# Side-chain replacements in a minibinder against a beta/gamma crystallin

The target was a beta/gamma crystallin from Roseobacteraceae, and the sequence used may represent one domain of the protein.

Target sequence: MQKVYVLAGVVALVACSNGMSTVSATPVTVEPGELFWAKNTMAERTGRPGGAQFRNMFVADLSNGDRVYCGEMKVSDGQNSFQGYVPFYMRHSRSVVKAVNWSPESADFSERKCGEARSGQLRINEL

The starting binder had 76 residues and met the target through two helices and the loop between them.

Starting sequence: SELERRAARYKARLRDLRRAFFPTLFRPRSSSSGSPAAKAERAAEFERLKELYEETLRKLQRLLAEIERERRAAAQ

Structure prediction before any mutation:
């Protein structure tokens, strides 16, 4: 804990300039084609293109225009990585994926972010 | 290796195709017509891209399996 952090609101301004923000999240029902896109985008990030199974997917619109995809995924043939379904979290802005979490090591993060989205608000890094 | 370079090219093509889906799934703000014909055209384009994506994916998966078989054989 430091006096550098006590530069009077300057730290808060710097934190805001780092792109952290709180946005509202609104559940949406999307066309099957969008789910196809999201699933394949997630699967490619795992290094196993087309090799993932998905369940319990949830999609939300964020007030900043981003979209969030949550659910559980299982990577096929992932001998040492997965034993079953693991929570995942993906956020994208326009055509750019901004955040991706899919592994058991990040499961707590994915559950927390997806819980935030279900509750109606979530904290994101805009950068 | 040559097989790995080919796999990288397929992966890049799949990424390009995923980007090409975007106008068919996420309407630009300036596109407010919403006409049935425009929606049908976007849906048809999505289906064409989806077929190409699936075909390209099958080719990549076969190539990755071949790479794995060669690695296993070389380890024996």
């Amino acid at each position: 804990m430091q006096k550098v952090y006590v530069l009077a609101g300057v730290v808060a301004l710097v934190a805001c300039s780092n792109g952290m923000s709180t946005v509202s999240a609104t559940p949406v029902t999307v066309e099957p084609g969008e789910l196809f896109w999201a699933k394949n985008t997630m699967a490619e990030r795992t290094g196993r293109p087309g090799g993932a199974q998905f369940r319990n997917m949830f999609v939300a619109d964020l007030s900043n225009g981003d979209r969030v995809y949550c659910g559980e995924m299982k990577v096929s043939d992932g001998q040492n990585s997965f034993q079953g379904y693991v929570p995942f979290y993906m956020r994208h802005s326009r055509s750019v994926v901004k955040a991706v979490n899919w592994s058991p090591e990040s499961a707590d993060f994915s559950e927390r972010k997806c819980g935030e989205a279900r509750s109606g608000q979530l904290r994101i890094n805009e950068l | 290796s040559e097989l790995e370079r080919r796999a990288a090219r397929y992966k890049a093509r799949l990424r390009d195709l995923r980007r090409a889906f975007f106008p068919t799934l996420f309407r630009p703000r300036s596109s407010s017509s919403g006409s049935p014909a425009a929606k049908a055209e976007r849906a048809a384009e999505f289906e064409r891209l989806k077929e190409l994506y699936e075909e390209t994916l099958r080719k990549l998966q076969r190539l990755l399996a071949e790479i794995e078989r060669e690695r296993r054989a070389a380890a024996q």

The site centered on a target helix carrying two aromatic residues, F36 and W37, among the polar E34, N40, T41 and E44. It extended to a target loop containing P49 and G50, and to a second patch around target H92, R94 and S95. Below, target residues are always identified as such, and all other residues belong to the binder.

Every complex was modeled and every binding outcome predicted from those models, with nothing measured. Each variant was made from and compared with the current lead, the best design up to that point.

## 1. R18L + F21Q

In helix 1, R18 lay against target W37, T41 and E44, forming a salt bridge with the last, while F21 touched target F36 and W37. For this variant, binding was expected to be far weaker than the starting design's. No reliable pose emerged, so neither replacement could be singled out, and the starting design remained the current lead.

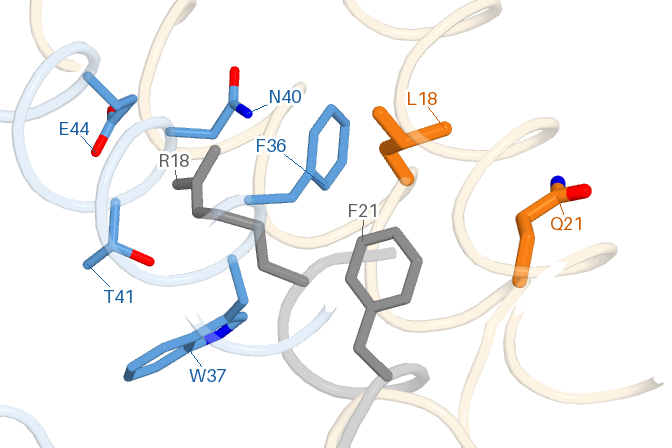
R18L + F21Q laid onto the starting design's pose, with old side chains gray, new ones orange, and target F36, W37, N40, T41 and E44 blue. Each close-up shows one of several predicted models, with close polar atoms joined by dashes; the description keeps to bonds found in a majority of the models.

## 2. K50L

K50, in helix 2, rested against target F36. The predicted outcome of K50L for engagement of the target was a loss, and it was not kept. Leucine still reached target F36, but E54 no longer did, and both F21 and L25 lost target W37. The cost may therefore have come from disturbed packing around the replacement.

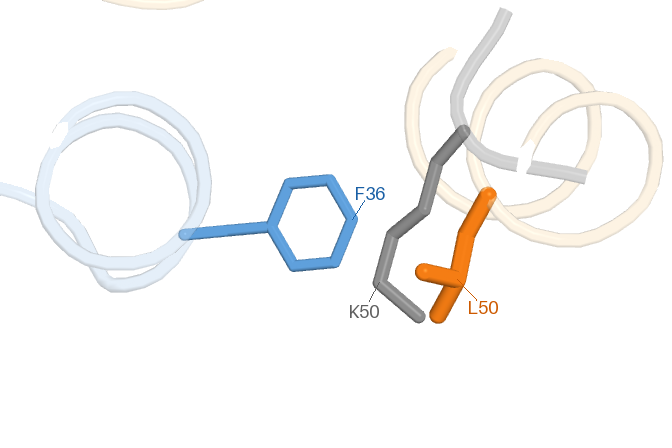
K50L beside target F36.

## 3. Y53L + Q61M

In helix 2, Y53 contacted target F36 and N40, and Q61 hydrogen-bonded to the backbone of target P49. The pair was notable for a large predicted impairment of binding and was discarded. The binder could not be placed with confidence. Losing the aromatic ring, the hydrogen-bonding amide or both could have been responsible.

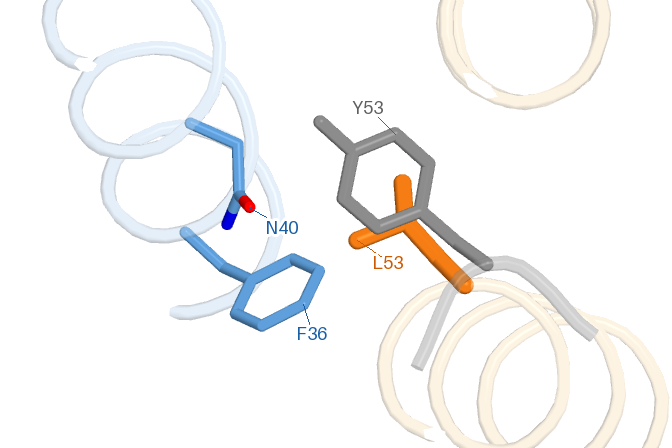
Y53L beside target F36 and N40.

## 4. R18L

This variant replaced only R18, the helix 1 residue that touched target W37 and T41 and paired with target E44. Its affinity was estimated to be far higher than that of the current lead, and R18L was carried forward.

L18 settled against target N40 and E44 and made a backbone hydrogen bond with target W37. Nearby, L14 reached target P49 and R15 engaged target E44, although E54 lost target F36 and Q61 lost its hydrogen bond. A compact nonpolar side chain probably fitted against the target helix better than arginine, with R15 able to supply the salt bridge. By comparison, F21Q now appeared to be the damaging replacement in variant 1.

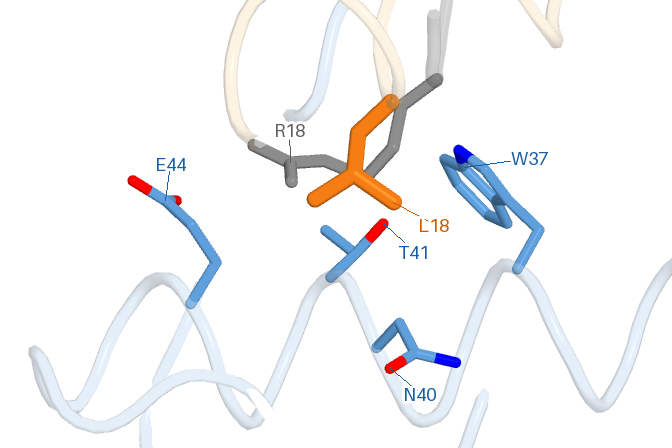
R18L among target W37, N40, T41 and E44.

## 5. F21D + L25H

In helix 1 of the current lead, F21 touched target F36 and W37, and L25 touched target E34 and W37. The replacements left a weaker predicted binder and were not kept. Neither new side chain held a steady contact, the binder shifted, and F22 and F26 both lost target H92. Polar residues were probably poor partners for this aromatic surface, though their separate effects were unresolved.

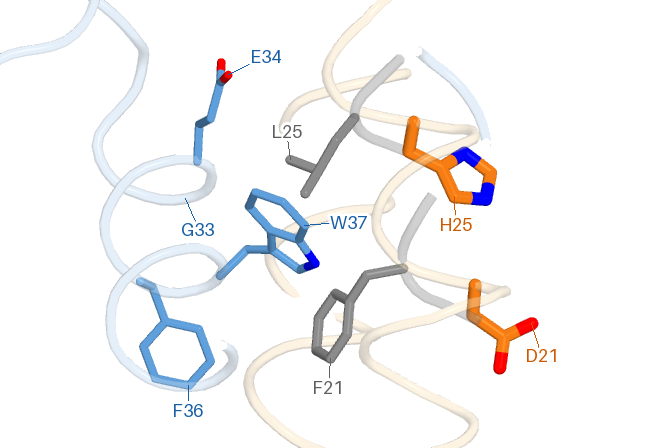
F21D + L25H near target G33, E34, F36 and W37.

## 6. L25R + L60F

L25 lay against target E34 and W37, while L60, in helix 2, met target P49. Modeled binding after these replacements was reduced, so the current lead stood. F60 still met target P49, but R25 found no stable partner. The pose shifted, bringing R42 into a salt bridge with target E31. Lost nonpolar packing at position 25 was a plausible cause, although the bulkier F60 could have contributed.

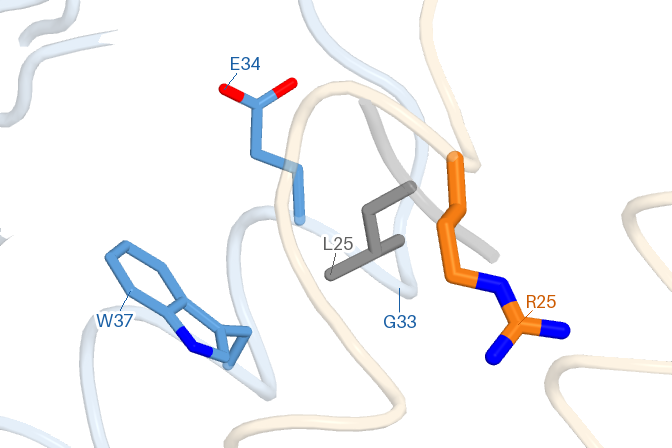
L25R near target G33, E34 and W37.

## 7. R15N + F46E

R15, in helix 1, formed a salt bridge with target E44, and F46, in helix 2, covered target G33 and F36. For this variant, binding was expected to be much weaker than the current lead's, and it was set aside. N15 only grazed target E44, and E46 scarcely reached target E31 and G33. Besides removing the salt bridge, the pair exchanged a broad ring for a negative charge near an acidic target residue, probably an unfavorable trade.

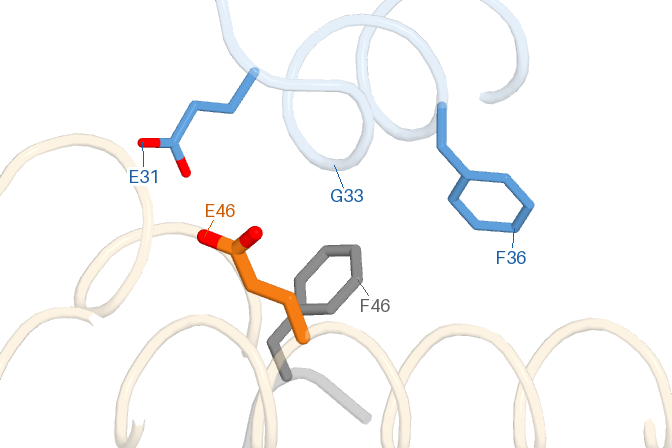
F46E near target E31, G33 and F36.

## 8. L18K + K50V

L18 sat against target N40 and E44, and K50 against target F36. The computed outcome for engagement of the target was a large loss, and the pair was dropped. There was no dependable pose to inspect. Returning a long, positive side chain to position 18 may have undone the benefit of leucine, while valine, which is less favorable in helices, may have added a cost at position 50.

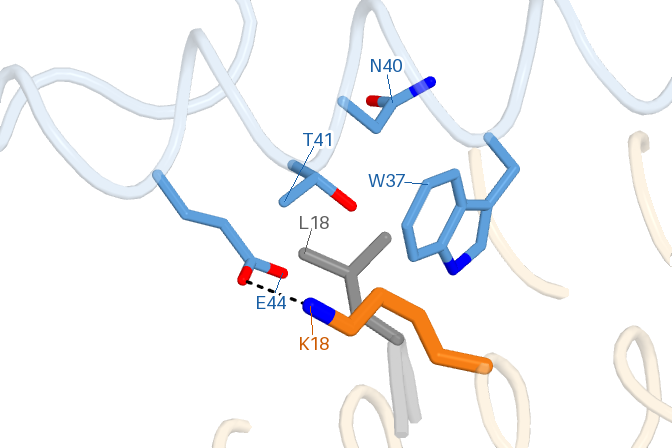
L18K with target W37, N40, T41 and E44.

## 9. L25F + F26H

L25 and the adjacent loop residue F26 both contacted target E34 and W37, and F26 also reached target H92. This pair was of interest because it impaired predicted binding, leaving the current lead in place. F25 retained the partners of leucine, whereas H26 made no persistent contact. That pattern suggested the smaller, more polar ring at position 26 as the cause, without isolating it.

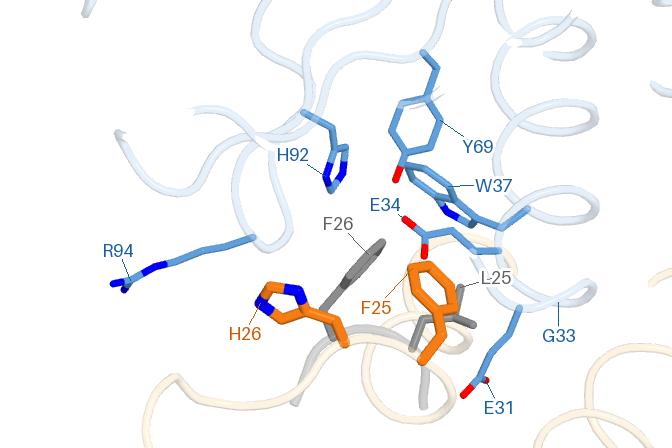
L25F + F26H with surrounding target residues, including E34, W37 and H92.

## 10. F26I

Here only F26 was replaced, the loop residue spanning target E34, W37 and H92. The variant's affinity was estimated to be lower than that of the current lead, and it was not kept. Isoleucine held target E34 and W37 but missed target H92, and R29 came close to the like-charged target R67. The phenyl ring seemed to offer a combination of reach and nonpolar surface that neither isoleucine nor histidine supplied.

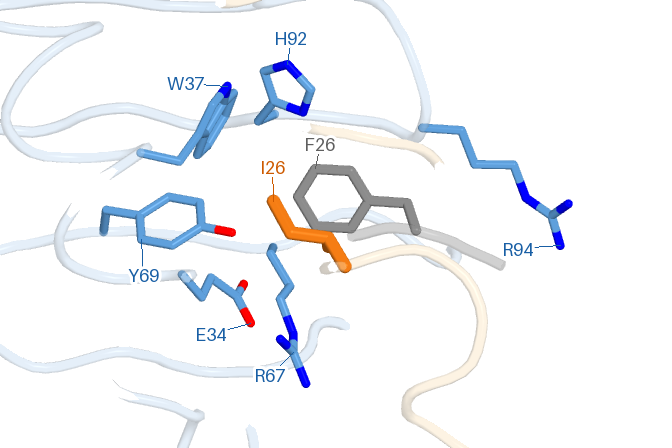
F26I with target E34, W37, R67, Y69, H92 and R94.

## 11. R15Q + L18K

R15 paired with target E44, and L18, one helical turn away, touched target N40 and E44. These replacements left a much weaker binder in the prediction and were rejected. Yet Q15 hydrogen-bonded to target E44, and K18 formed a hydrogen bond to target T41 and a salt bridge to target E44. Meanwhile, L14 lost target P49. Polar groups must shed water to pair at an interface, and these new bonds may not have repaid that cost.

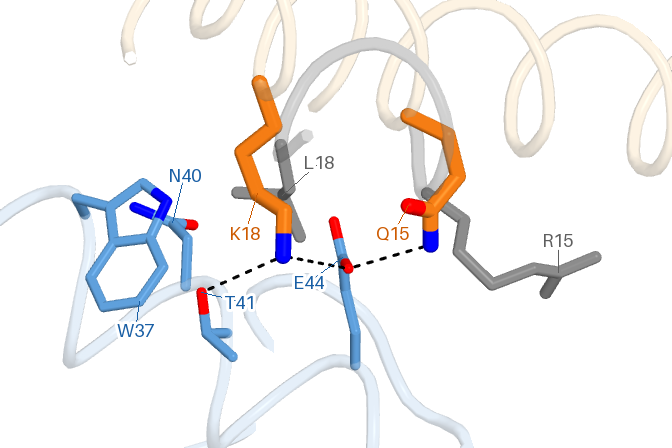
R15Q + L18K beside target W37, N40, T41 and E44.

## 12. Y53I

In the current lead, Y53 lay against target F36 and N40 and hydrogen-bonded to the latter. Predicted binding after Y53I was sharply reduced, so tyrosine stayed. Isoleucine kept only target F36, while elsewhere F26 lost target H92 and L57 lost target G50. A short, branched side chain apparently could not span the aromatic and polar partners that tyrosine served together.

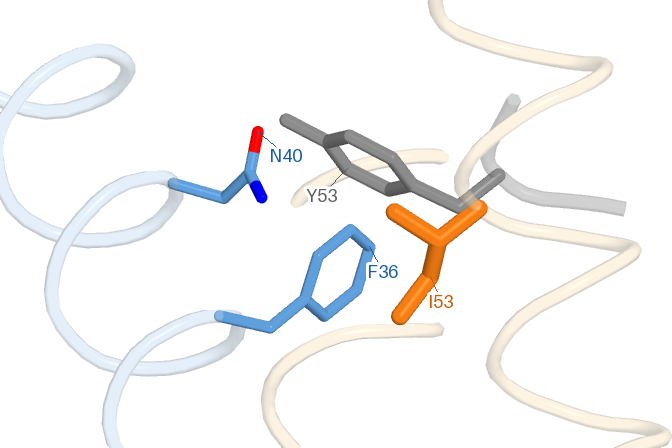
Y53I beside target F36 and N40.

## 13. R19S + E68Y

R19, in helix 1, only brushed target S95, and E68, in helix 2, had no regular partner on the target. For this variant, binding was expected to be on par with the current lead's, and it was not adopted. Neither new residue engaged the target, consistent with both positions lying outside the main interface.

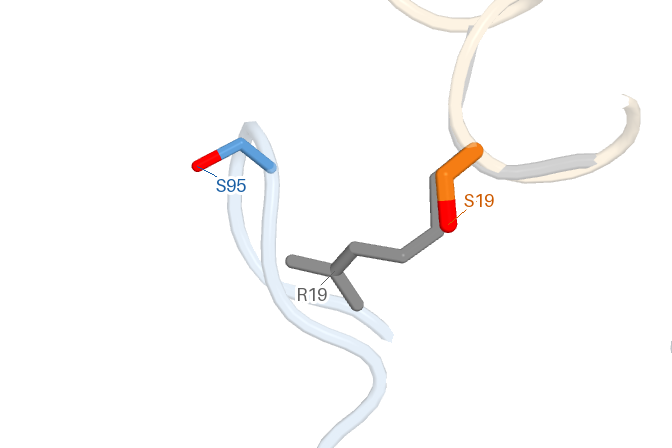
R19S near target S95.

## 14. L18V + Y53F

L18 touched target N40 and E44, while Y53 touched target F36 and hydrogen-bonded to target N40. The predicted outcome for engagement of the target was a loss, so both were retained. V18 kept the backbone hydrogen bond, but its packing moved to target W37 and T41. F53 preserved the ring contacts without the hydrogen bond. Either the shorter reach of valine or the missing hydroxyl could have explained the decline.

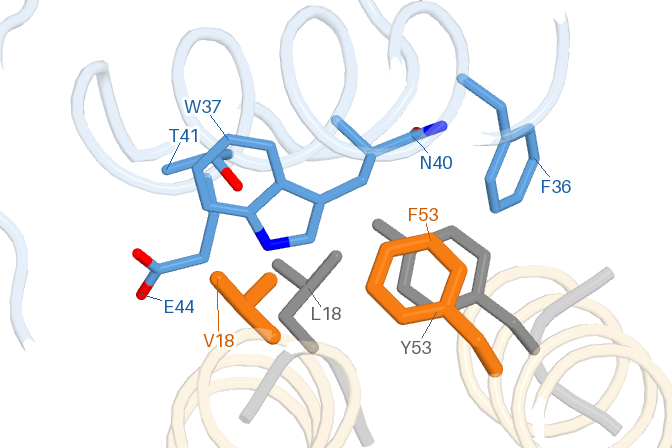
L18V + Y53F with target F36, W37, N40, T41 and E44.

## 15. R15S

R15 lay alongside target E44 and formed a salt bridge with it. R15S was worth a look because it did not appreciably move predicted binding, and the current lead was unchanged. Serine hydrogen-bonded to the same glutamate, so the salt bridge seemed dispensable. This pointed toward F46E and L18K as the larger liabilities in variants 7 and 11, although R15N and R15Q had not been examined alone.

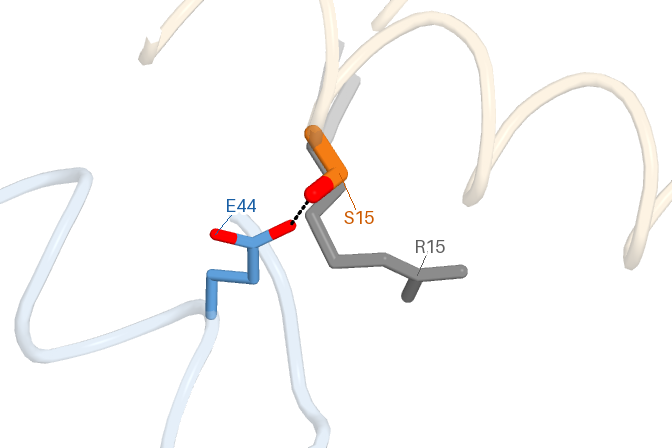
R15S beside target E44.

## 16. Y53R

This replacement put arginine where the ring of Y53 met target F36 and N40. The variant's affinity was estimated to be far lower than that of the current lead, and it was discarded. No trustworthy pose was available to explain the result. Together with Y53I, however, it suggested that neither a flexible hydrogen-bond donor nor nonpolar bulk alone could stand in for tyrosine.

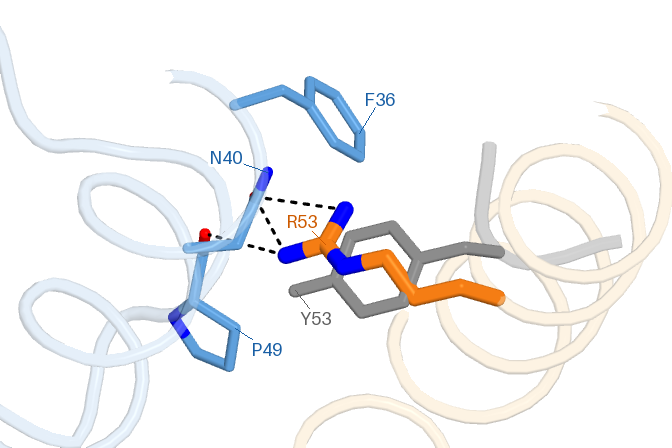
Y53R with target F36, N40 and P49.

## 17. R5E

R5, near the beginning of helix 1, had no lasting contact with the target. R5E left a binder predicted to be about equally good and was not carried forward. Glutamate likewise made no steady contact, and although F22 lost target H92, the charge reversal was probably too far from the site to matter.

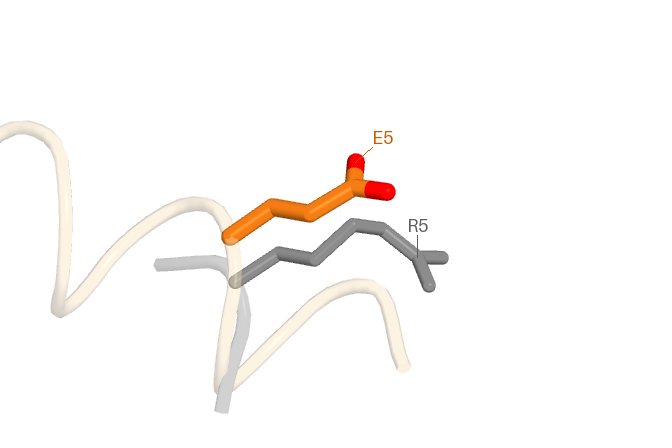
R5E, with no target residue close enough to be drawn.

## 18. R27P + L63V

Neither R27, in the loop, nor L63, in helix 2, made steady contact with the target. Modeled binding after these replacements was improved, and the variant became the current lead.

The backbone of P27 formed a hydrogen bond with target R94, F22 gained target V96, and L18 gained target T41. V63 remained out of contact. Proline restricts the backbone and may have held the loop in a suitable shape, while also removing a positive charge near target R94. The contacts favored this reading, but a contribution from L63V could not be excluded.

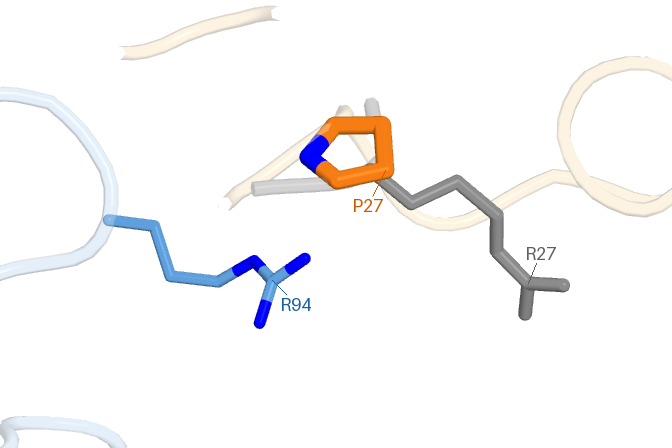
R27P beside target R94.

## 19. L25F + L57P

L25 touched target E34 and W37, and L57, within helix 2, rested on target P49 and G50. For this variant, binding was expected to be far weaker than the current lead's, and it was rejected. F25 kept both partners and added target G33, but P57 lost contact, and the hydrogen bond between P27 and target R94 disappeared. Proline lacks the amide hydrogen needed within a helix, so distortion of helix 2 was a likely cause, though L25F was never tested alone.

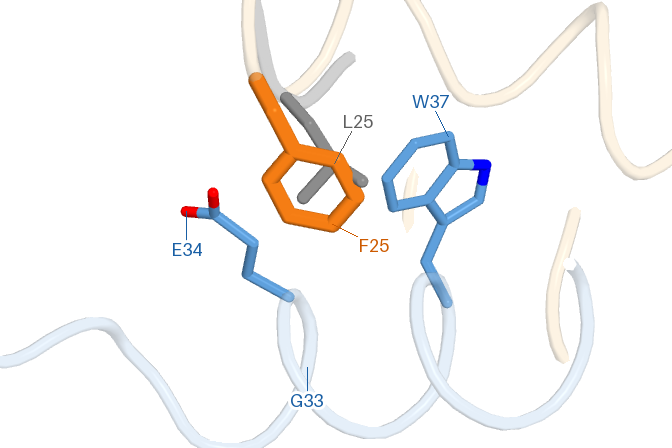
L25F near target G33, E34 and W37.

## The final design

The best design overall was variant 18, which carried R18L + R27P + L63V. It was predicted to bind far better than the starting design, and its interface was modeled with confidence.

Final sequence: SELERRAARYKARLRDLLRAFFPTLFPPRSSSSGSPAAKAERAAEFERLKELYEETLRKLQRVLAEIERERRAAAQ

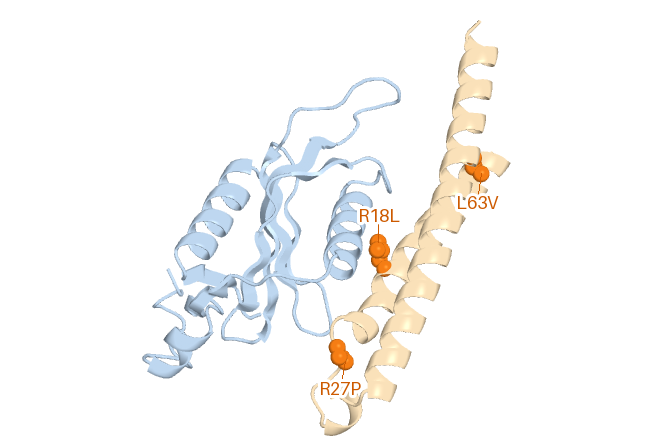
The final complex, with the target pale blue, the binder pale orange, and the side chains changed by R18L + R27P + L63V as orange spheres.

## What this target wanted from a binder

The predictions favored nonpolar coverage of the target helix. F21, F22, L25 and F26 gathered around target W37, with F22 and F26 extending to target H92. Single replacements gave the clearest preferences: leucine over arginine at position 18, phenylalanine over isoleucine at 26, lysine over leucine at 50, and tyrosine at 53, where it served both target F36 and N40.

Paired replacements gave less direct support for phenylalanine at 21 and 46, leucine at 25, leucines at 57 and 60 against target P49, and a loop proline at 27 accompanied by valine at 63. Positions 5, 19 and 68 tolerated the changes tried, and position 15 accepted serine.

The predictions argued against long, positive side chains at 18, polar or charged residues at 21, 25, 26 and 46, removal of the ring at 53, and proline at 57 within helix 2. Overall, they favored well-fitted nonpolar and aromatic side chains, supported by a few hydrogen bonds, over additional salt bridges.